# Editing a minibinder against a cold shock domain protein

The target is a cold shock domain-containing protein from an Acidimicrobiales bacterium.

Target sequence: MAGGTGRVEVWHPDEGWGVIVADGAPGPIWAHLSVIEGSSYRPLDVDDLVDVEWEPASQDDFDLRATWVRPTTPRPEERAP

Starting minibinder: HGESEEEERRRTLENLYELVRMTIELMRRSIRRIREAGSPNAERKIERVRRRMAFGMEDLERRIARAQ

In silico complex, binder last:
Amino acid sequence: MAGGTGRVEVWHPDEGWGVIVADGAPGPIWAHLSVIEGSSYRPLDVDDLVDVEWEPASQDDFDLRATWVRPTTPRPEERAP
Amino acid sequence: HGESEEEERRRTLENLYELVRMTIELMRRSIRRIREAGSPNAERKIERVRRRMAFGMEDLERRIARAQ
């Protein structure tokens, strides 16, 4: 299973999926909201930093599919009391 | 008092059920948008949305089973 640090290139909040580009990945990674770690879902945004794990898969013209995503970009509300 | 194995498991399951709810909600909204748009290819678009939901639900079912 491959993994690394990535960044959200595209996110489709109305459909619940997007594209992540990661160090060590040979191409873009298709990611569905179902693999995002967290207790309260909040859509990813373009340029968010993530930790991501991926596998080879055929999904919507992509060759890589995320199996686990953890957002690492701090949120302003969560940073300030 | 600290986070026990039972508390961690419960939090994990709560997170997974939240993702189930969101997966279903977003797919229902997508289908509604396609129908309201009156697209001539609506059935093909809806089928693709259903396949995305099927992937997400299958993955979440496996994760829920492992967390129990």
């Amino acid at each position: 299973m491959a993994g690394g640090t990535g960044r959200v290139e595209v996110w489709h909040p109305d459909e619940g999926w997007g594209v992540i580009v990661a160090d060590g990945a040979p191409g873009p990674i298709w990611a569905h909201l179902s693999v995002i770690e967290g207790s309260s879902y909040r859509p990813l945004d373009v340029d968010d930093l993530v930790d991501v794990e991926w596998e080879p898969a055929s999904q919507d013209d992509f060759d890589l599919r995320a199996t686990w995503v953890r957002p690492t970009t701090p949120r302003p509300e969560e940073r300030a009391p | 008092h600290g986070e026990s194995e039972e508390e961690e498991r419960r939090r994990t399951l709560e997170n997974l059920y939240e993702l189930v709810r969101m997966t279903i909600e977003l797919m229902r909204r997508s289908i509604r948008r396609i129908r309201e748009a009156g697209s001539p290819n609506a059935e093909r678009k809806i089928e693709r949305v259903r396949r995305r939901m099927a992937f997400g639900m299958e993955d979440l079912e496996r994760r829920i089973a492992r967390a129990q």

Every structure and binding outcome here is a computed prediction, with no affinity measurement behind it.

## Trial 1: N15D

N15D, in the binder's first helix, leaves predicted affinity about the same. The starting design has no reliable placement on the target, so its N15 has no contacts to compare. The new aspartate rests against target S39, but that brings no evident advantage. The starting sequence remains the working design.

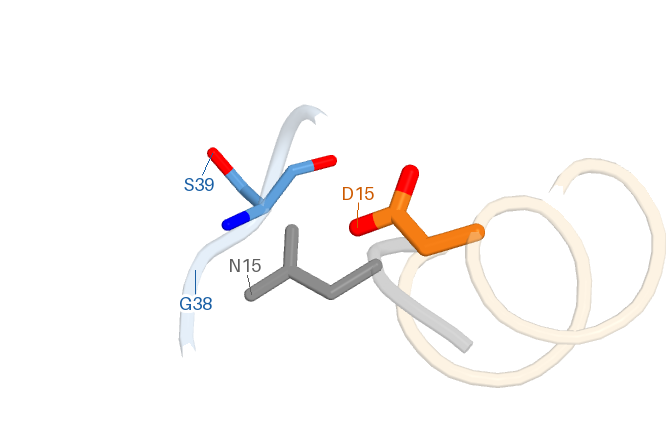
N15D near target G38 and S39, with the old side chain in gray, the new one in orange and target residues in blue. In every panel, a dashed line is a polar contact in that particular model; the text follows the consensus of the predictions, so the two can differ.

## Trial 2: L26Y

With L26Y, also in helix 1, the binder ranks about level with the working design. Tyrosine offers an aromatic ring and a hydroxyl in place of a smaller aliphatic side chain, but neither version docks convincingly, so no contacts can explain the result. The edit is dropped.

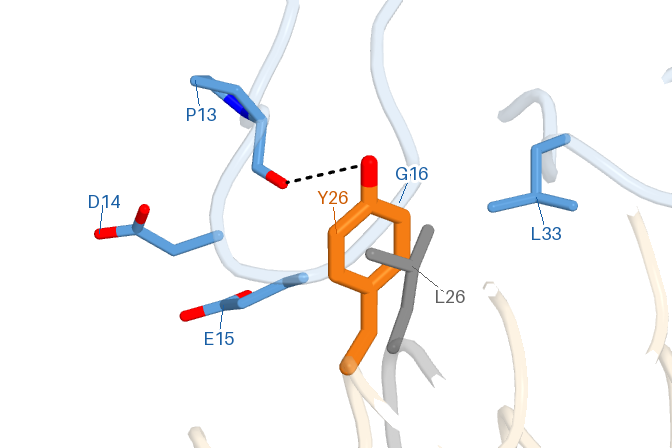
L26Y, shown with target P13, D14, E15, G16 and L33.

## Trial 3: R63M

R63M, in helix 2, is expected to hurt binding. Methionine keeps a long, flexible side chain while giving up arginine's positive charge and hydrogen-bond donors. Those features may matter, although the binder's placement is too uncertain before and after to identify a partner for them. R63 stays.

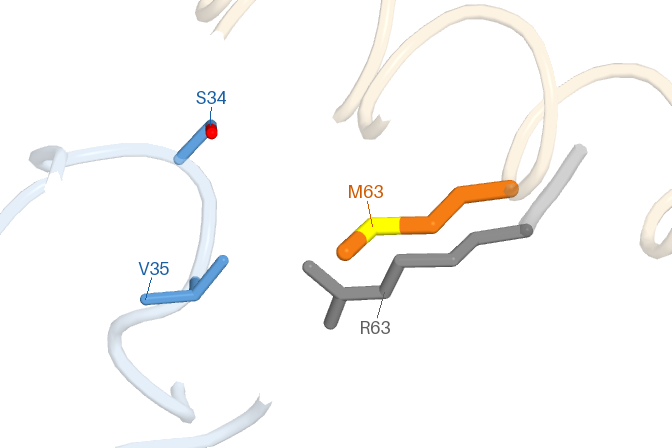
R63M, with target S34 and V35 drawn.

## Trial 4: R52Y

By the model, R52Y makes the binder neither more nor less likely to bind. The edit trades a charge on helix 2 for an aromatic ring, and the complex remains poorly defined. A tie between two uncertain complexes says little about what the position could contribute. The working design keeps R52.

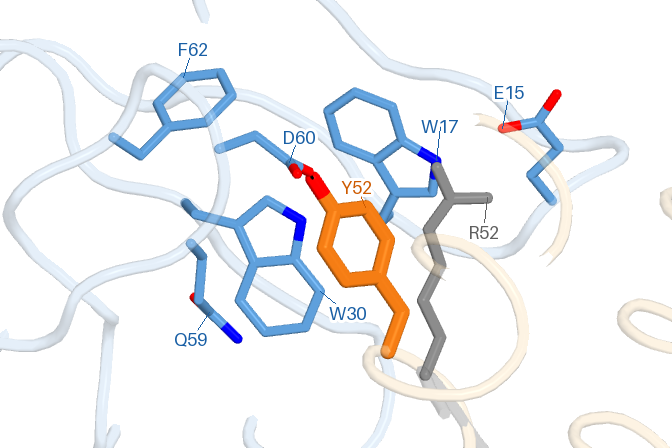
R52Y, shown with target E15, W17, W30, Q59, D60 and F62.

## Trial 5: T23R

Predicted affinity decreases with T23R. A small polar residue on helix 1 becomes long and positively charged, so either bulk or charge could be responsible. Without a trustworthy arrangement for either complex, the cause stays open. The edit is discarded.

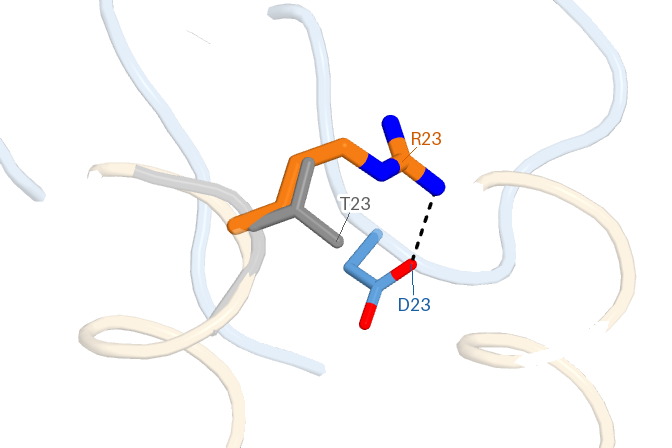
T23R and target D23, with the old binder laid onto the new pose.

## Trial 6: S30E

S30E, further along helix 1, ranks better. Where the serine version has no settled position, the binder now has interpretable contacts, with its E30 lying against target E15.

That pairing puts two negative charges close together, which is normally unfavorable, so the contact does not explain the gain. Glutamate favors helices more than serine does, and a steadier helix is one possible reason. S30E enters the working design.

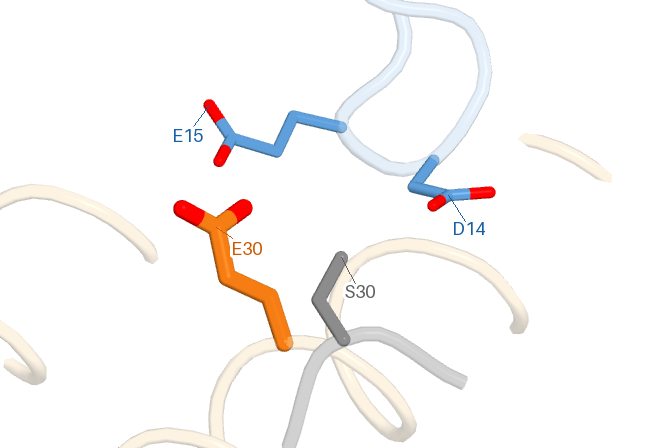
S30E beside target D14 and E15.

## Trial 7: N15Y

N15Y is expected to enhance affinity greatly. In the working design, binder N15 hydrogen-bonds to the backbone of target G38 and Y41 and sits against S39 and S40. The tyrosine instead bonds to the backbone of target I36 and lies along the whole loop stretch from I36 to Y41.

Its neighbors engage too: binder E18 gains packing and a backbone hydrogen bond with target Y41, and binder L19 meets target S34. Binder R63, however, loses its bond to the target I36 backbone. The broad ring with its polar tip plausibly seats this part of helix 1 more fully on the loop. N15Y is carried forward.

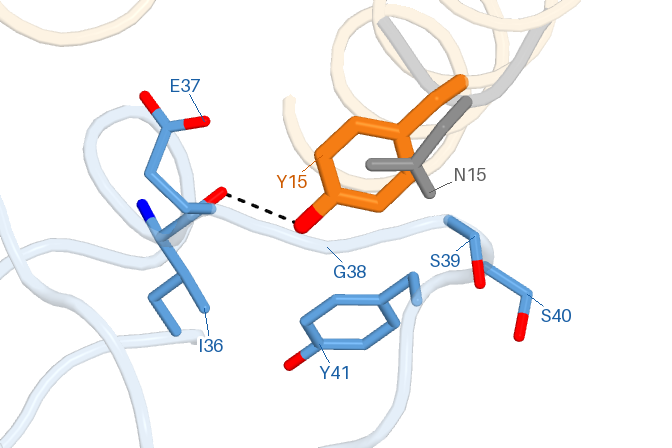
N15Y with the target residues from I36 to Y41.

## Trial 8: E18F

E18F, on helix 1, makes the binder less likely to bind, by the model. The glutamate both leans on target Y41 and hydrogen-bonds to its backbone. Phenylalanine still touches Y41, but its side chain has no polar atom to make that bond.

Binder R63 regains its bond to the target I36 backbone, apparently without making up the difference. This suggests that the polar link at position 18 is worth more than an added ring. E18 is retained.

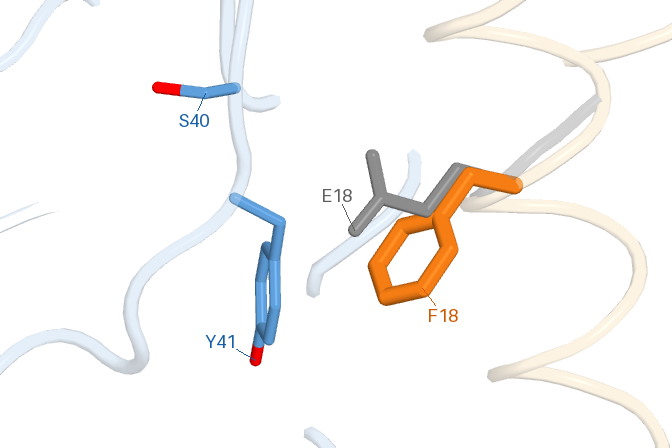
E18F next to target S40 and Y41.

## Trial 9: N41D and F55T

Together, N41D and F55T increase predicted affinity. Binder position 41 lies in the loop between the helices and has no lasting contact with the target as either residue. On helix 2, F55 rests against target W30, H32, V35 and R65. The smaller threonine keeps W30 and R65, leaves H32 and V35, and both touches and hydrogen-bonds to target Q59.

Other helix 2 contacts shift as well. Binder R52 leaves target H32 and forms a salt bridge with target E15, binder D59 meets target V35, and binder R63 recovers its bond to the target I36 backbone. Removing a bulky ring may let the helix settle better, but N41D could act through the binder's loop, and neither edit is tested alone. Both join the working design.

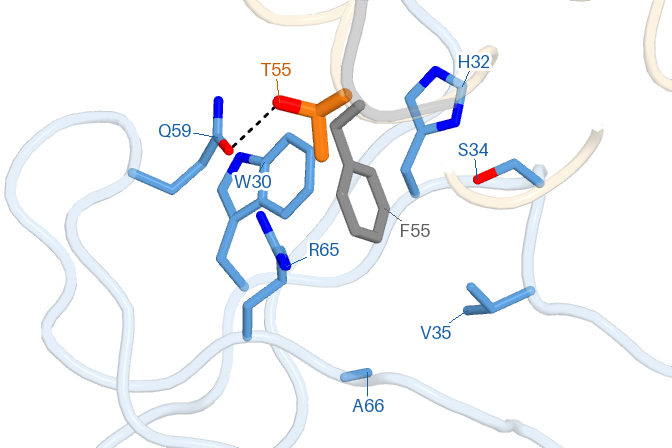
F55T among target W30, H32, S34, V35, Q59, R65 and A66.

## Trial 10: Y15Q

Y15Q ranks far worse. Of the target stretch that tyrosine covers, from I36 to Y41, glutamine touches only S39, and the hydrogen bond to the I36 backbone disappears.

The losses spread along helix 1: binder E18 loses its bond to the target Y41 backbone, while binder L19 and M22 part from target S34 and L33, respectively. The tyrosine therefore seems to anchor its neighbors in a way that a flexible amide cannot. Y15 stays.

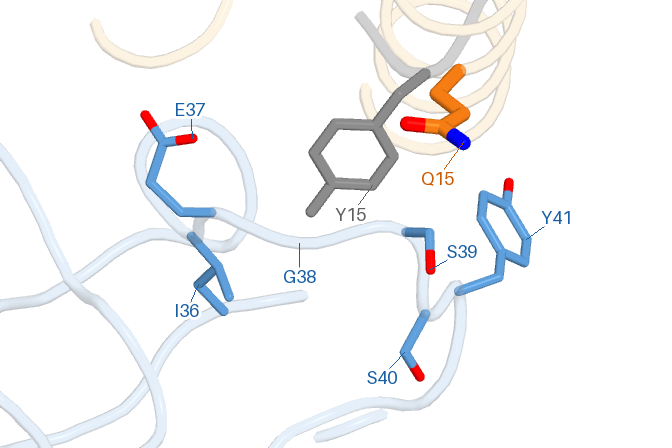
Y15Q, with target I36, E37, G38, S39, S40 and Y41 drawn.

## Trial 11: E18F

Tried again, now alongside D41 and T55, E18F is still expected to reduce affinity. Here binder E18 touches target S40 and Y41 and bonds to the Y41 backbone, whereas phenylalanine keeps only the packing against Y41. The same bond is lost in both backgrounds, which strengthens the inference that it matters. The edit is again set aside.

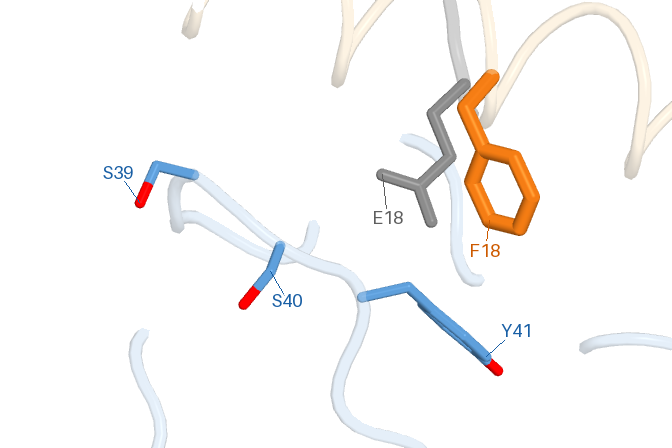
E18F, shown with target S39, S40 and Y41.

## Trial 12: Y15H

Predicted affinity decreases sharply with Y15H. Histidine preserves the hydrogen bond to the target I36 backbone and adds one to the G38 backbone. Its smaller ring, though, lies only against target G38, S39 and S40, giving up the packing with I36, E37 and Y41.

On helix 2, binder R52 exchanges its salt bridge to target E15 for contact with target H32, and binder R63 loses its bond to target I36. Hydrogen bonding at position 15 appears insufficient without tyrosine's reach and surface. The working design keeps Y15.

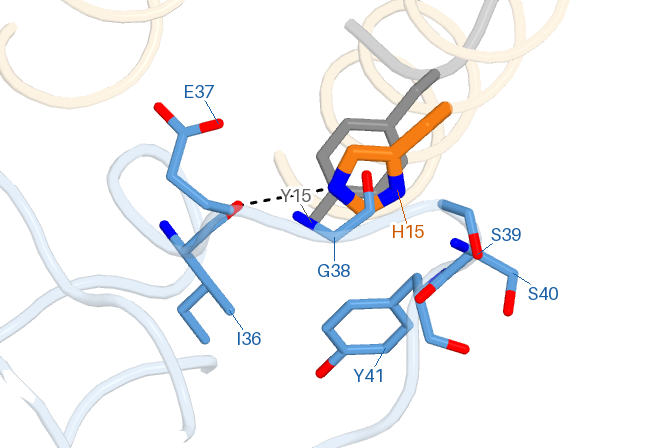
Y15H alongside the target segment from I36 to Y41.

## Trial 13: E18Q

E18Q is expected to make little difference. Glutamine no longer touches target S40, but it keeps both the packing against target Y41 and the hydrogen bond to that backbone.

Glutamine and phenylalanine each lack the negative charge and the S40 contact, yet only phenylalanine loses the bond and ranks worse. The likely requirement is thus a hydrogen-bonding side chain, charged or neutral. With no gain from the edit, E18 remains.

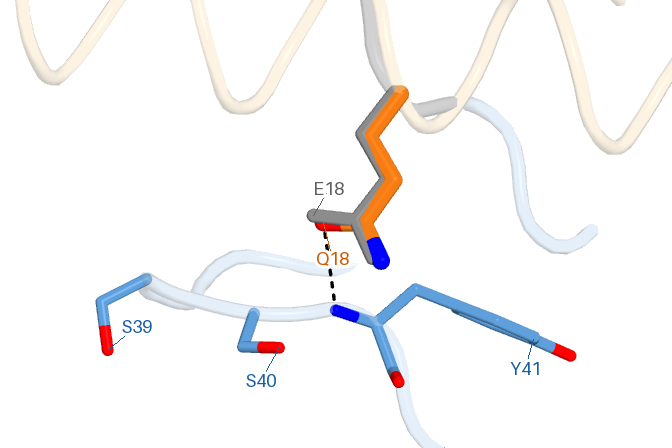
E18Q near target S39, S40 and Y41.

## Trial 14: R33Y

The binder ranks about the same with R33Y, late in helix 1. The arginine hydrogen-bonds to the backbone of target D14, while the tyrosine finds no consistent partner. Elsewhere, binder R52 picks up contact with target H32. The D14 bond seems dispensable, perhaps because water can readily replace it, though the new R52 contact could also offset its loss. The edit is not kept.

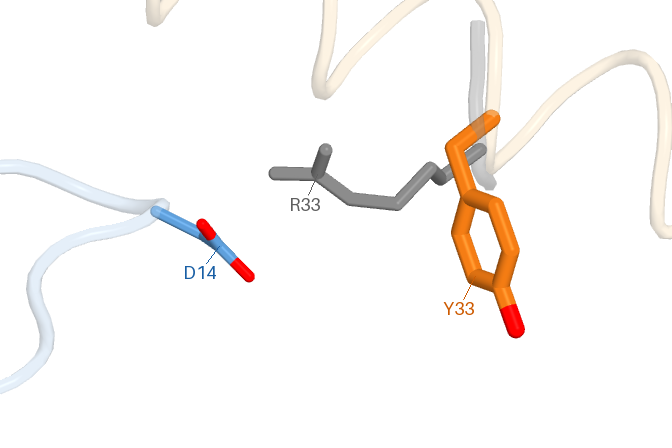
R33Y with target D14.

## Trial 15: L26E and D59E

The pair L26E and D59E is expected to hurt binding. Both positions keep their partners: residue 26 on helix 1 lies against target D14 and E15, and residue 59 on helix 2 against target V35. Binder R52 also gains contact with target H32.

L26E brings another negative charge to an acidic patch that already faces binder E30, so repulsion is a reasonable suspect. D59E keeps its charge but lengthens the side chain, which could also disturb the fit. Their effects cannot be separated here, and neither is carried forward.

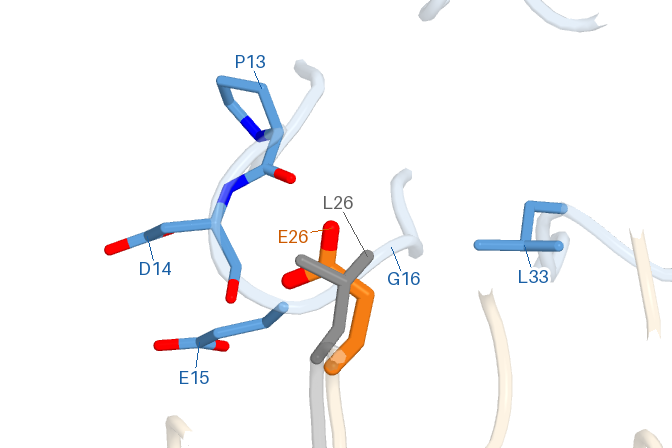
L26E, shown with target P13, D14, E15, G16 and L33.

## Trial 16: R48I

R48I, on helix 2, leaves predicted affinity essentially unchanged. The arginine forms a salt bridge with target D60, which isoleucine only grazes. The bridge may be redundant, since binder R52 also pairs with D60 in the working design. R48 stays.

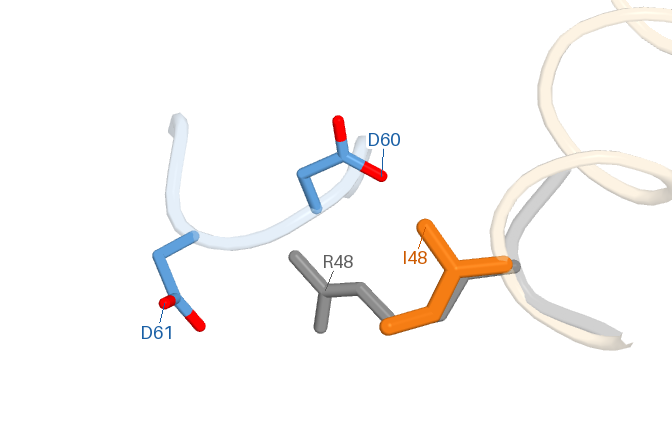
R48I beside target D60 and D61.

## The final design

The best design overall is the working design from trial 9, carrying N15Y, S30E, N41D and F55T. It ranks far better than the start, and its interface is predicted with confidence.

Final sequence: HGESEEEERRRTLEYLYELVRMTIELMRREIRRIREAGSPDAERKIERVRRRMATGMEDLERRIARAQ

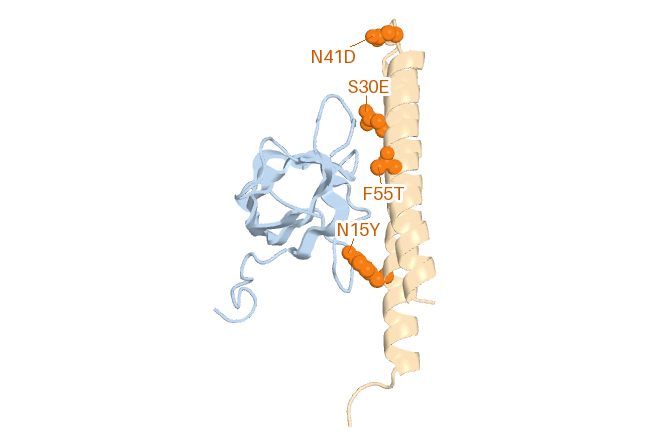
The whole final complex, with the target in pale blue, the binder in pale orange and the side chains that differ from the start as orange spheres.

## What this target wants from a binder

Above all, the predictions favor covering the target loop from I36 to Y41. Tyrosine at binder position 15 does this best among the residues tried, combining broad packing with a backbone hydrogen bond. Position 18 favors a side chain that can bond to the target Y41 backbone, either glutamate or glutamine. Binder L19 and M22 add nonpolar packing around target L33 and Y41, though neither is varied.

On helix 2, the favored design has a small, polar threonine at 55 against target W30, Q59 and R65, with the caveat that its predicted benefit is seen only together with N41D. Arginines meet the target's acidic residues: binder R52 pairs with target E15 and D60, and binder R63 pairs with target E37 while bonding to the S34 and I36 backbone. Binder R33 and R48 each appear replaceable. Glutamate is favored over serine at binder position 30, for reasons the contacts leave unclear.

The predictions argue against smaller side chains in place of binder Y15, a nonpolar ring at 18 and the combination of L26E with D59E. They also disfavor arginine at 23 and methionine at 63, although those comparisons come from complexes with uncertain geometry.